The target is an acyl carrier protein from Bacillaceae: MITKELSLEVVTDTVLNILKEEACLDSINVNDTLKNLDIDSLTFAEVLSNLEDTLDVEIELDDSLFKQSDLSVEDFIDAVYKGINQ

The starting nanobody, numbered sequentially along its chain, is: QVQLVESGGGLVQPGGSLRLSCVASGFTLSYSIMNWFRQAPGKEREFVAGVFVSGDTTYYADSVKGRFTVSRDDAKNTVYLQMNSLKPEDTGVYYCKRFDLNTQESLWGQGTQVTVSS

Predicted structure:
């Protein structure tokens, strides 16, 4: 299926692949927090940049998002998806 | 065997309601995004609604926001699509799809026909 709009699955798949690559992980449980995955602010910025390049979009995220100590992978995917598909 | 089976489709008049069900067999809904897609004759399959692992995070295509509600019942291993205020443009085959977040693999159901016609 090809559309102009990014599907939830495409965004999710892309986020998971980039997180695994940038954080050197074999697998990700979507309930884990970015903090528990040892994703620091530099890695988070690299993840976000890679997401924008890979998806060929601009992603509008609240600057405070990364500061949430309990931000899960699922929450991050939700934020990314909403930041693209307003 | 692993499968998704949709049901609840039918013929309904504009303004009517239908509730679709998608029953999973051979796996649990854990760690899955459950999506509904639809395909009208001569058109490509399009996203309708989705629900994340928690069931509290849901997404809708703009064309169905405020009219459709997706939900899941883990005890019954079932995902629902409540469709209200149906319009002729909602006509199509509705497919349930599972995306497993751990394996990143997809599974499609067989589809159920929804026809909105006066």
């Amino acid at each position: 299926m090809i559309t102009k709009e990014l599907s939830l699955e495409v965004v999710t798949d892309t986020v998971l692949n980039i997180l695994k690559e940038e954080a050197c992980l074999d697998s990700i449980n979507v309930n884990d927090t970015l903090k528990n995955l040892d994703i620091d602010s530099l890695t988070f910025a690299e993840v976000l940049s890679n997401l924008e390049d890979t998806l060929d979009v601009e992603i509008e995220l609240d600057d405070s998002l990364f500061k949430q100590s309990d931000l899960s992978v699922e929450d991050f995917i939700d934020a990314v998806y909403k930041g693209i598909n307003q | 065997q692993v499968q998704l089976v949709e049901s609840g489709g039918g013929l309904v008049q504009p303004g009517g309601s239908l509730r679709l069900s998608c029953v999973a067999s051979g796996f649990t809904l854990s760690y899955s995004i459950m999506n509904w897609f639809r395909q009208a004759p001569g058109k490509e399959r399009e996203f309708v609604a989705g629900v994340f692992v928690s069931g509290d995070t849901t997404y809708y295509a703009d064309s169905v926001k405020g009219r459709f509600t997706v939900s899941r019942d883990d005890a019954k291993n079932t995902v629902y699509l409540q469709m209200n205020s149906l319009k002729p443009e909602d006509t199509g085959v509705y497919y349930c799809k599972r995306f497993d977040l751990n394996t990143q693999e997809s599974l499609w159901g067989q589809g159920t026909q929804v026809t909105v016609s006066s």

All structures and outcomes described here are computed predictions that no measurement has verified.

What does N35K/T57L/L101I, a mutation in each CDR, do to the starting design? It is predicted to be harmful. Originally, binder Asn35 hydrogen-bonds to target Glu9, Thr57 lies against target Asp78, and Leu101 rests on target Thr12 and Val30. The candidate cannot be placed reliably, so contacts do not reveal which mutation is responsible. The starting design remains the baseline.

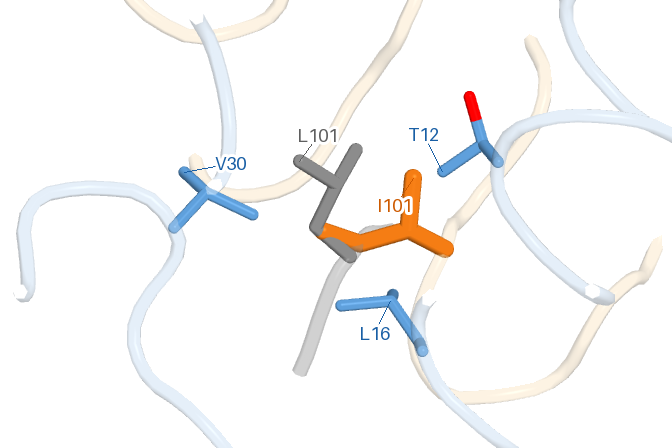
L101I is shown near target Thr12, Leu16 and Val30, with the old side chain gray, the new one orange and target residues blue. Here and below, any dashes link polar atoms that lie close in one sampled model; the text counts only contacts that most of the models share.

How does F52G in CDR2 fare? It is expected to enhance affinity and becomes the baseline. Binder Phe52 lay against target Leu8, Glu74, Ile77 and Asp78, whereas glycine only grazes Leu8. Binder Tyr31 now reaches target Asn31, and Thr57 reaches target Tyr81. Binder Tyr59 trades target Asp78 and Tyr81 for Ser7, and Lys97 loses its packing against target Glu9. Removing the ring may let the loops settle more comfortably.

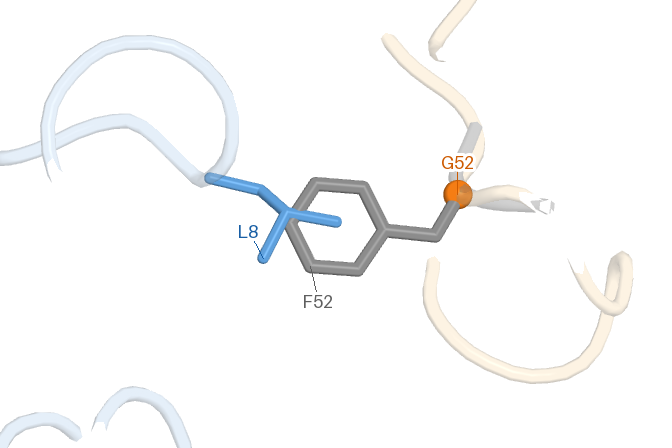
F52G is shown beside target Leu8, with the old binder laid onto the new pose.

What follows from S106A in CDR3? It is predicted to be very damaging. Binder Ser106 only brushes target Glu9, yet without its hydroxyl no dependable binding arrangement emerges. So faint a contact does not explain the result.

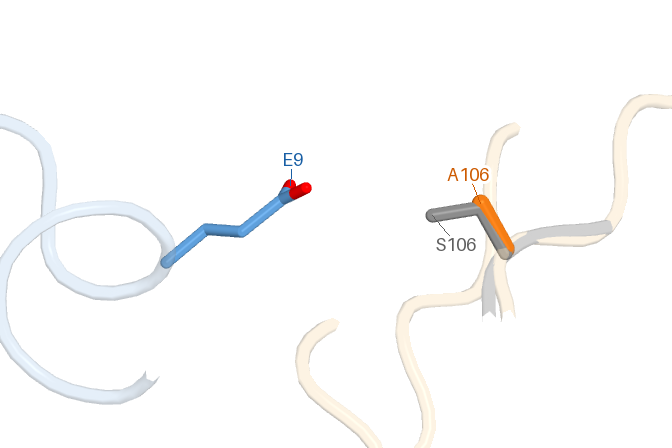
S106A is overlaid on the earlier pose beside target Glu9.

How does V53M/S54H in CDR2 compare with the baseline? It is a better predicted binder, and both mutations are kept. Binder Val53 scarcely reached target Glu74, and Ser54 had no steady partner. Met53 and His54 both lie against Glu74, and the histidine also hydrogen-bonds to it. The longer side chains plausibly close a gap, though their contributions cannot be separated.

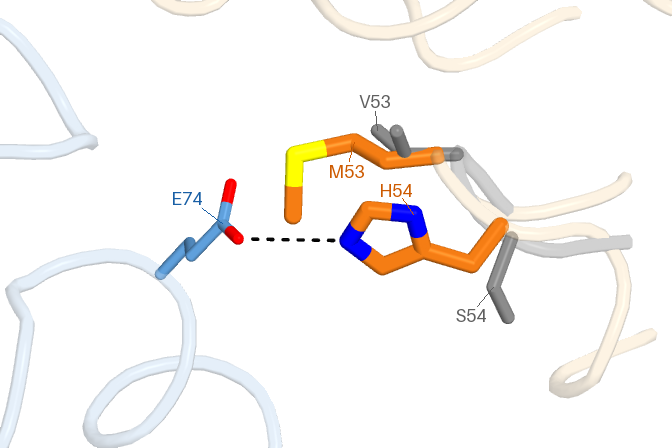
V53M/S54H is shown with target Glu74.

What happens with Q104T in CDR3? It is expected to reduce affinity sharply and is dropped. Binder Gln104 hydrogen-bonds to target Asp13, Asn17 and Lys20 and leans on Leu16. The candidate has no trustworthy placement. Threonine is probably too short to maintain a network on which this particular baseline seems to rely.

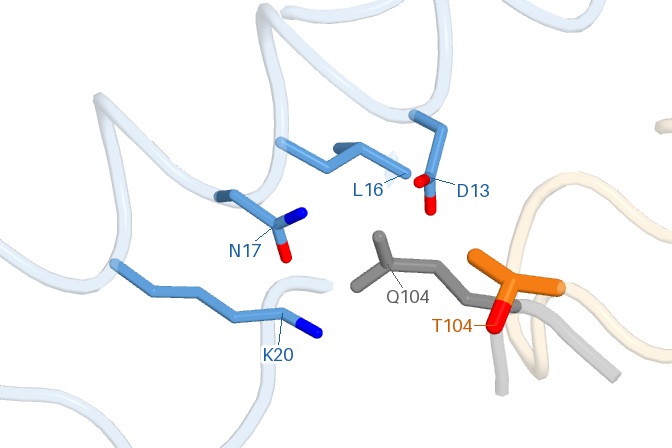
Q104T is shown with target Asp13, Leu16, Asn17 and Lys20.

What is the effect of K97M/F99Y, also in CDR3? This candidate is a poorer predicted binder. Binder Lys97 forms a salt bridge with target Glu9, which the neutral methionine hardly reaches. Tyr99 keeps the phenylalanine's contacts with target Glu9, Thr12 and Asp13 and adds a hydrogen bond to Asp13. The lost charge pair may outweigh that gain, although neither mutation is tested alone.

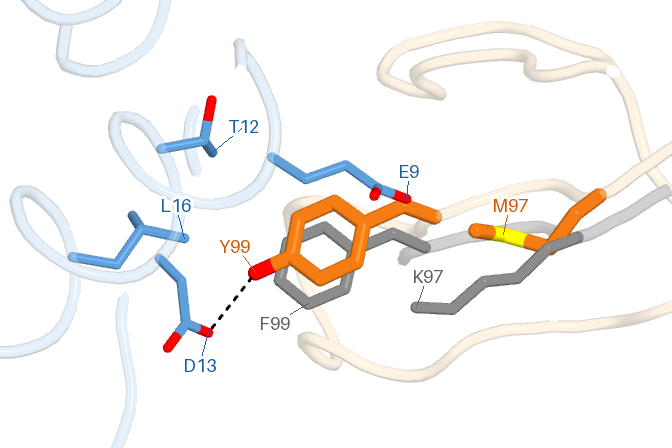
K97M/F99Y is shown with target Glu9, Thr12, Asp13 and Leu16.

Where does Y31N/G55I/Q104T, spanning all three CDRs, leave the design? It is predicted to be highly advantageous and becomes the baseline. Like the tyrosine before it, binder Asn31 touches target Val30 and hydrogen-bonds to the target's own Asn31, but it also bonds to target Glu74. Binder position 55 has no steady contact before or after, and Thr104 gives up the glutamine's hydrogen bonds, merely skimming target Asp13 and Leu16.

Meanwhile, binder Met53 spreads onto target Leu8, Ile77 and Asp78. Binder Ile33 leaves target Thr12, Tyr59 leaves target Ser7, and His54 loses its bond to target Glu74. Closer seating around binder positions 31 and 53 may be why Q104T is now accommodated, but no single mutation can take the credit.

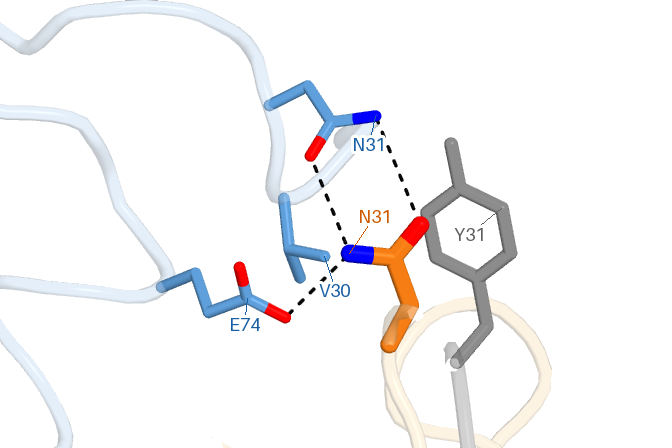
Y31N is shown with target Val30, Asn31 and Glu74.

What comes of N31D/N102H, in CDR1 and CDR3? The pair is predicted to be very harmful. In the baseline, binder Asn31 bonds to target Asn31 and Glu74, and binder Asn102 bonds to the backbone of target Val30. No convincing complex emerges for the candidate. Aspartate may be repelled by Glu74, and histidine may fit the backbone bond poorly.

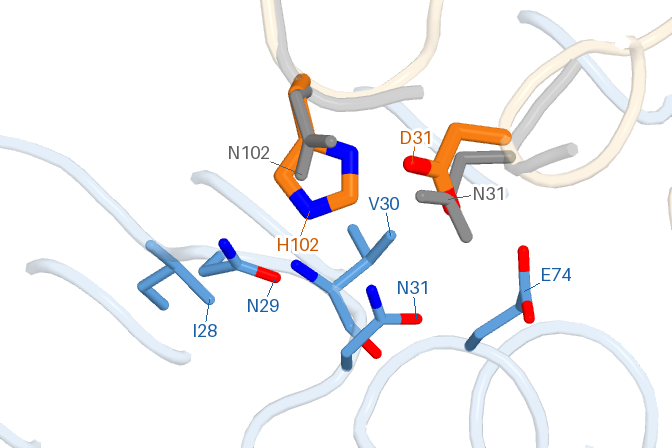
N31D/N102H is overlaid on the earlier pose near target Ile28 to Asn31 and Glu74.

How does CDR2 respond to M53V/H54L? The result is a much poorer predicted binder. Binder Met53 lies across target Leu8, Glu74, Ile77 and Asp78, while His54 now hydrogen-bonds to target Asp75 and rests on Asp78. The new contacts are uncertain, but valine has less reach and leucine's side chain cannot hydrogen-bond, so either could contribute.

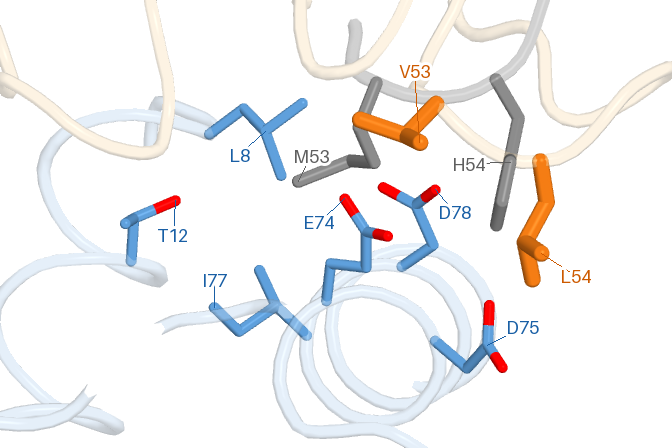
M53V/H54L is shown with target Leu8, Thr12, Glu74, Asp75, Ile77 and Asp78.

What about N35P/M53K, in CDR1 and CDR2? It is expected to reduce affinity greatly, and its placement is unresolved. Proline removes the amide that bonds to target Glu9 and may distort the binder's strand. Lysine might seem suited to the nearby acids, but it brings a charge to where Met53 meets the hydrophobic target residues Leu8 and Ile77. Either mutation could account for the loss.

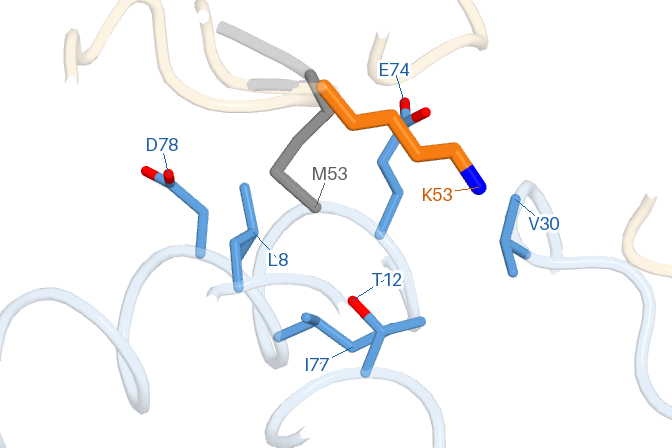
M53K is overlaid on the earlier pose near target Leu8, Glu74, Ile77 and Asp78.

What does H54V do on its own? It is predicted to be severely damaging. Valine cannot reproduce the hydrogen bond from binder His54 to target Asp75 and offers less surface to Asp78. Although the candidate gives no reliable structure, this isolated mutation suggests that histidine's polar ring matters beside these acids.

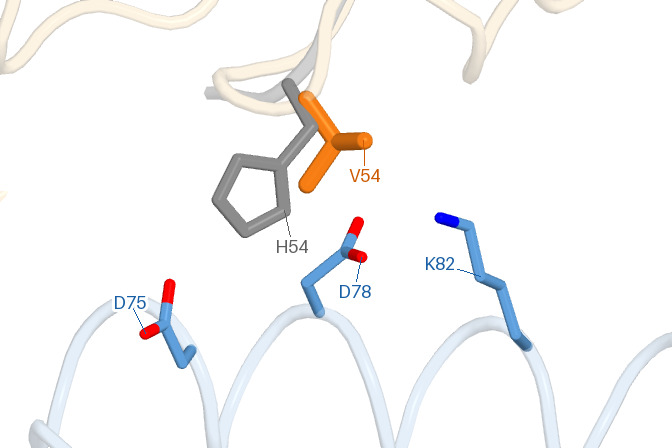
H54V is overlaid on the earlier pose near target Asp75, Asp78 and Lys82.

How does M53W/H54G/N102S, in CDR2 and CDR3, turn out? It is a far poorer predicted binder, with no well-defined position on the target. Tryptophan may be too bulky for the site that flexible Met53 occupies by target Leu8 and Ile77. Glycine removes the side chain that bonds to target Asp75, and serine may fall short of the backbone of target Val30. These possible costs cannot be told apart.

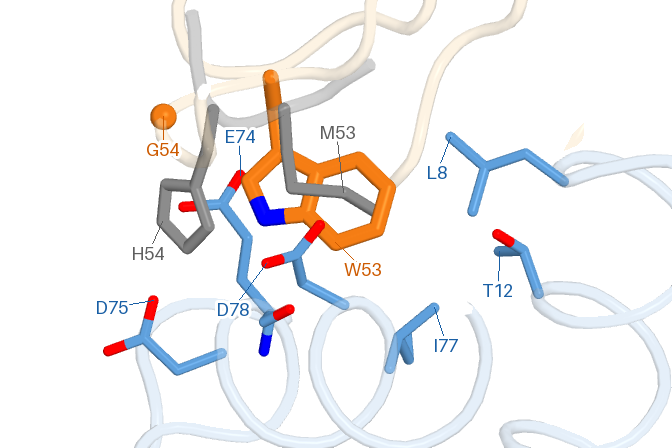
M53W/H54G is overlaid on the earlier pose near target Leu8, Glu74, Asp75, Ile77 and Asp78.

What results from N35D/G52Y/Y59I, in CDR1 and CDR2? It is predicted to be strongly harmful. Binder Asp35 puts a negative charge beside target Glu9, where asparagine made a hydrogen bond. Tyr52 bonds to target Glu74 and touches Tyr81, while Ile59 keeps target Leu8 but loses Tyr81. The binder shifts: its Ile33 gains target Thr12 and its His54 gains target Glu74, but its Asn31 loses target Val30, Asn31 and Glu74. Repulsion and renewed bulk at position 52 are both plausible causes.

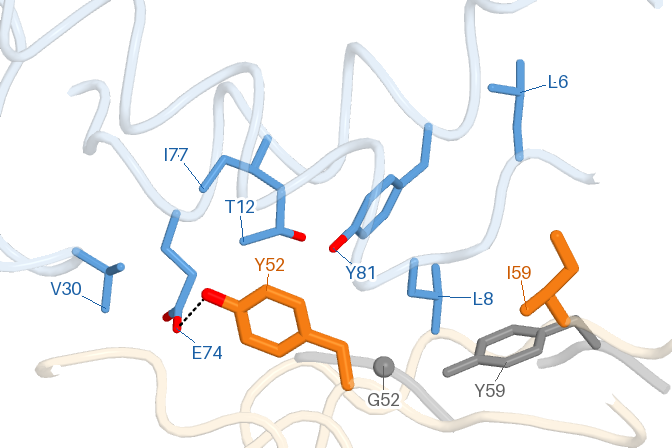
G52Y/Y59I is shown with target Leu8, Glu74, Ile77 and Tyr81.

How does N102V/T104V in CDR3 affect the design? It is expected to reduce affinity substantially. Binder Asn102 bonds to the backbone of target Val30, which a valine side chain cannot do, whereas Thr104 makes only glancing contact with target Asp13 and Leu16. That points tentatively to position 102, but the mutations come together and yield no credible complex.

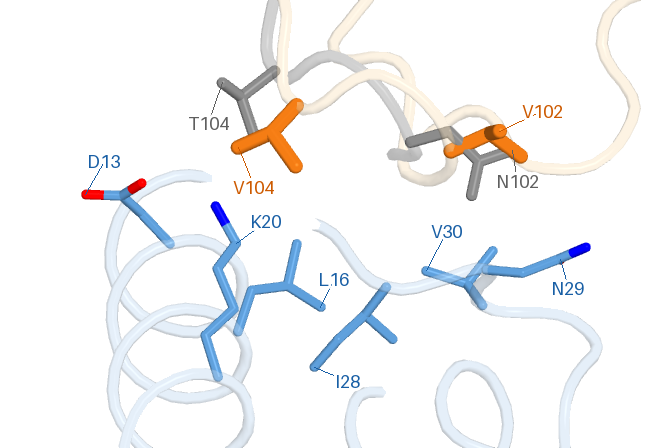
N102V/T104V is shown with target Asp13, Leu16, Lys20 and Ile28 to Val30.

What does L101T in CDR3 bring? It is predicted to be highly damaging. Binder Leu101 spans target Thr12, Val30 and Glu74, and threonine retains only Val30. Binder Asn31 loses its bond to target Glu74, and Met53 slips off target Leu8 and Asp78. New contacts from binder Ile33 to target Thr12 and from Met53 to target Val30 apparently do not compensate. Leucine's hydrophobic reach may help seat the neighboring loops.

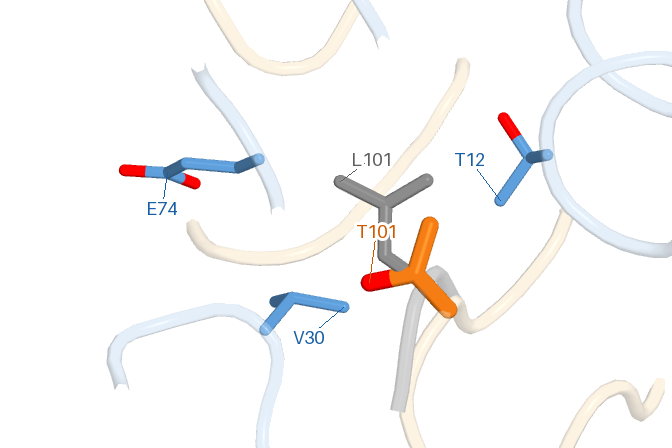
L101T is shown with target Thr12, Val30 and Glu74.

How does D56N/Y59F in CDR2 compare? It is a much poorer predicted binder. Binder Asp56 sits near the like charge of target Asp78 but forms a salt bridge with target Lys82, so asparagine would remove an attraction along with a repulsion. Binder Tyr59 rests on target Leu8 and Tyr81, and phenylalanine keeps its ring but lacks the hydroxyl. With the candidate's placement uncertain, the cause remains open.

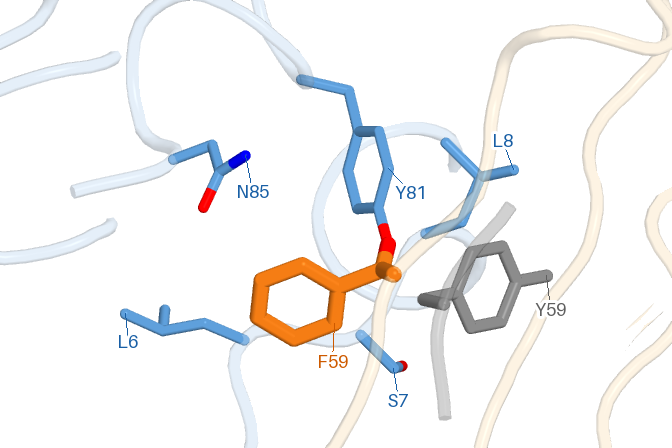
Y59F is shown with target Leu6, Ser7, Leu8, Tyr81 and Asn85.

What is the outcome of L101V in CDR3? It is predicted to be very harmful. Valine keeps target Thr12 and Val30 but misses Glu74. Binder Asn31 loses its bonds to target Asn31 and Glu74, and Met53 loses target Leu8, although His54 gains a bond to target Asp78. Hydrophobicity alone seems insufficient. Valine, threonine and the isoleucine tried earlier in combination all branch next to the backbone, suggesting that leucine's shape matters.

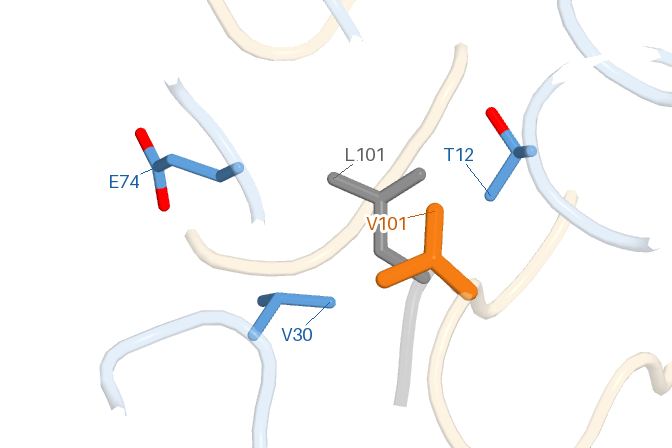
L101V is shown with target Thr12, Val30 and Glu74.

What does M53V/H54S/I55L in CDR2 do? It is expected to reduce affinity markedly, and no clear binding mode emerges. Valine probably cannot cover the methionine's patch around target Leu8 and Ile77, and serine may not reach target Asp75. Binder Ile55 has no steady contact to lose. The result agrees with the earlier gain from V53M/S54H, though I55L may also contribute.

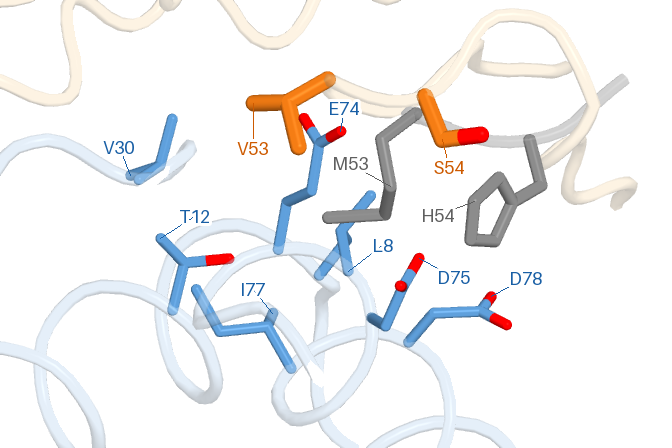
M53V/H54S is shown with target Leu8, Glu74, Asp75, Ile77 and Asp78.

The best design carries Y31N/F52G/V53M/S54H/G55I/Q104T. It is a far better predicted binder than the start, and its interface is modelled with confidence.

Its sequence is: QVQLVESGGGLVQPGGSLRLSCVASGFTLSNSIMNWFRQAPGKEREFVAGVGMHIDTTYYADSVKGRFTVSRDDAKNTVYLQMNSLKPEDTGVYYCKRFDLNTTESLWGQGTQVTVSS

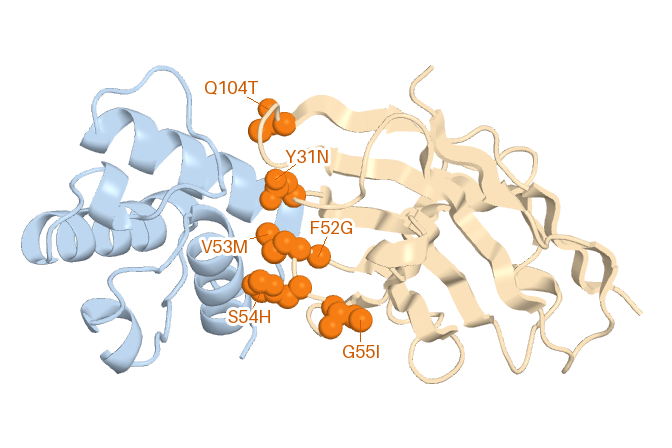
The final complex is shown with the target pale blue, the binder pale orange and side chains that differ from the start as orange spheres.

Against this target, the predictions favor well-fitted hydrophobic side chains surrounded by polar partners for an acidic surface. Binder position 53 suits a long, flexible, nonpolar methionine over target Leu8 and Ile77, with a small neighbor at 52. Position 101 suits leucine, spanning target Thr12, Val30 and Glu74. Binder Ile33, Tyr59 and Phe99 extend the packing across target Leu8, Glu9, Thr12 and Tyr81.

Among polar contacts, they favor binder Asn35 and the positive Lys97 at target Glu9, His54 at target Asp75, and Asn102 at the backbone of target Val30. Binder Asn31 links target Asn31 and Glu74, while Asp56 and Thr57 engage target Lys82. Of these, only His54 is tested by a single mutation.

The predictions argue against new negative charges beside target Glu9 or Glu74, a ring at binder position 52, short, charged or bulky replacements at 53, and shorter side chains at 54 or 101. They also favor keeping binder Ser106, for reasons the contacts leave unclear, and they accept Thr104 when it comes with Y31N/G55I but not when it is introduced alone.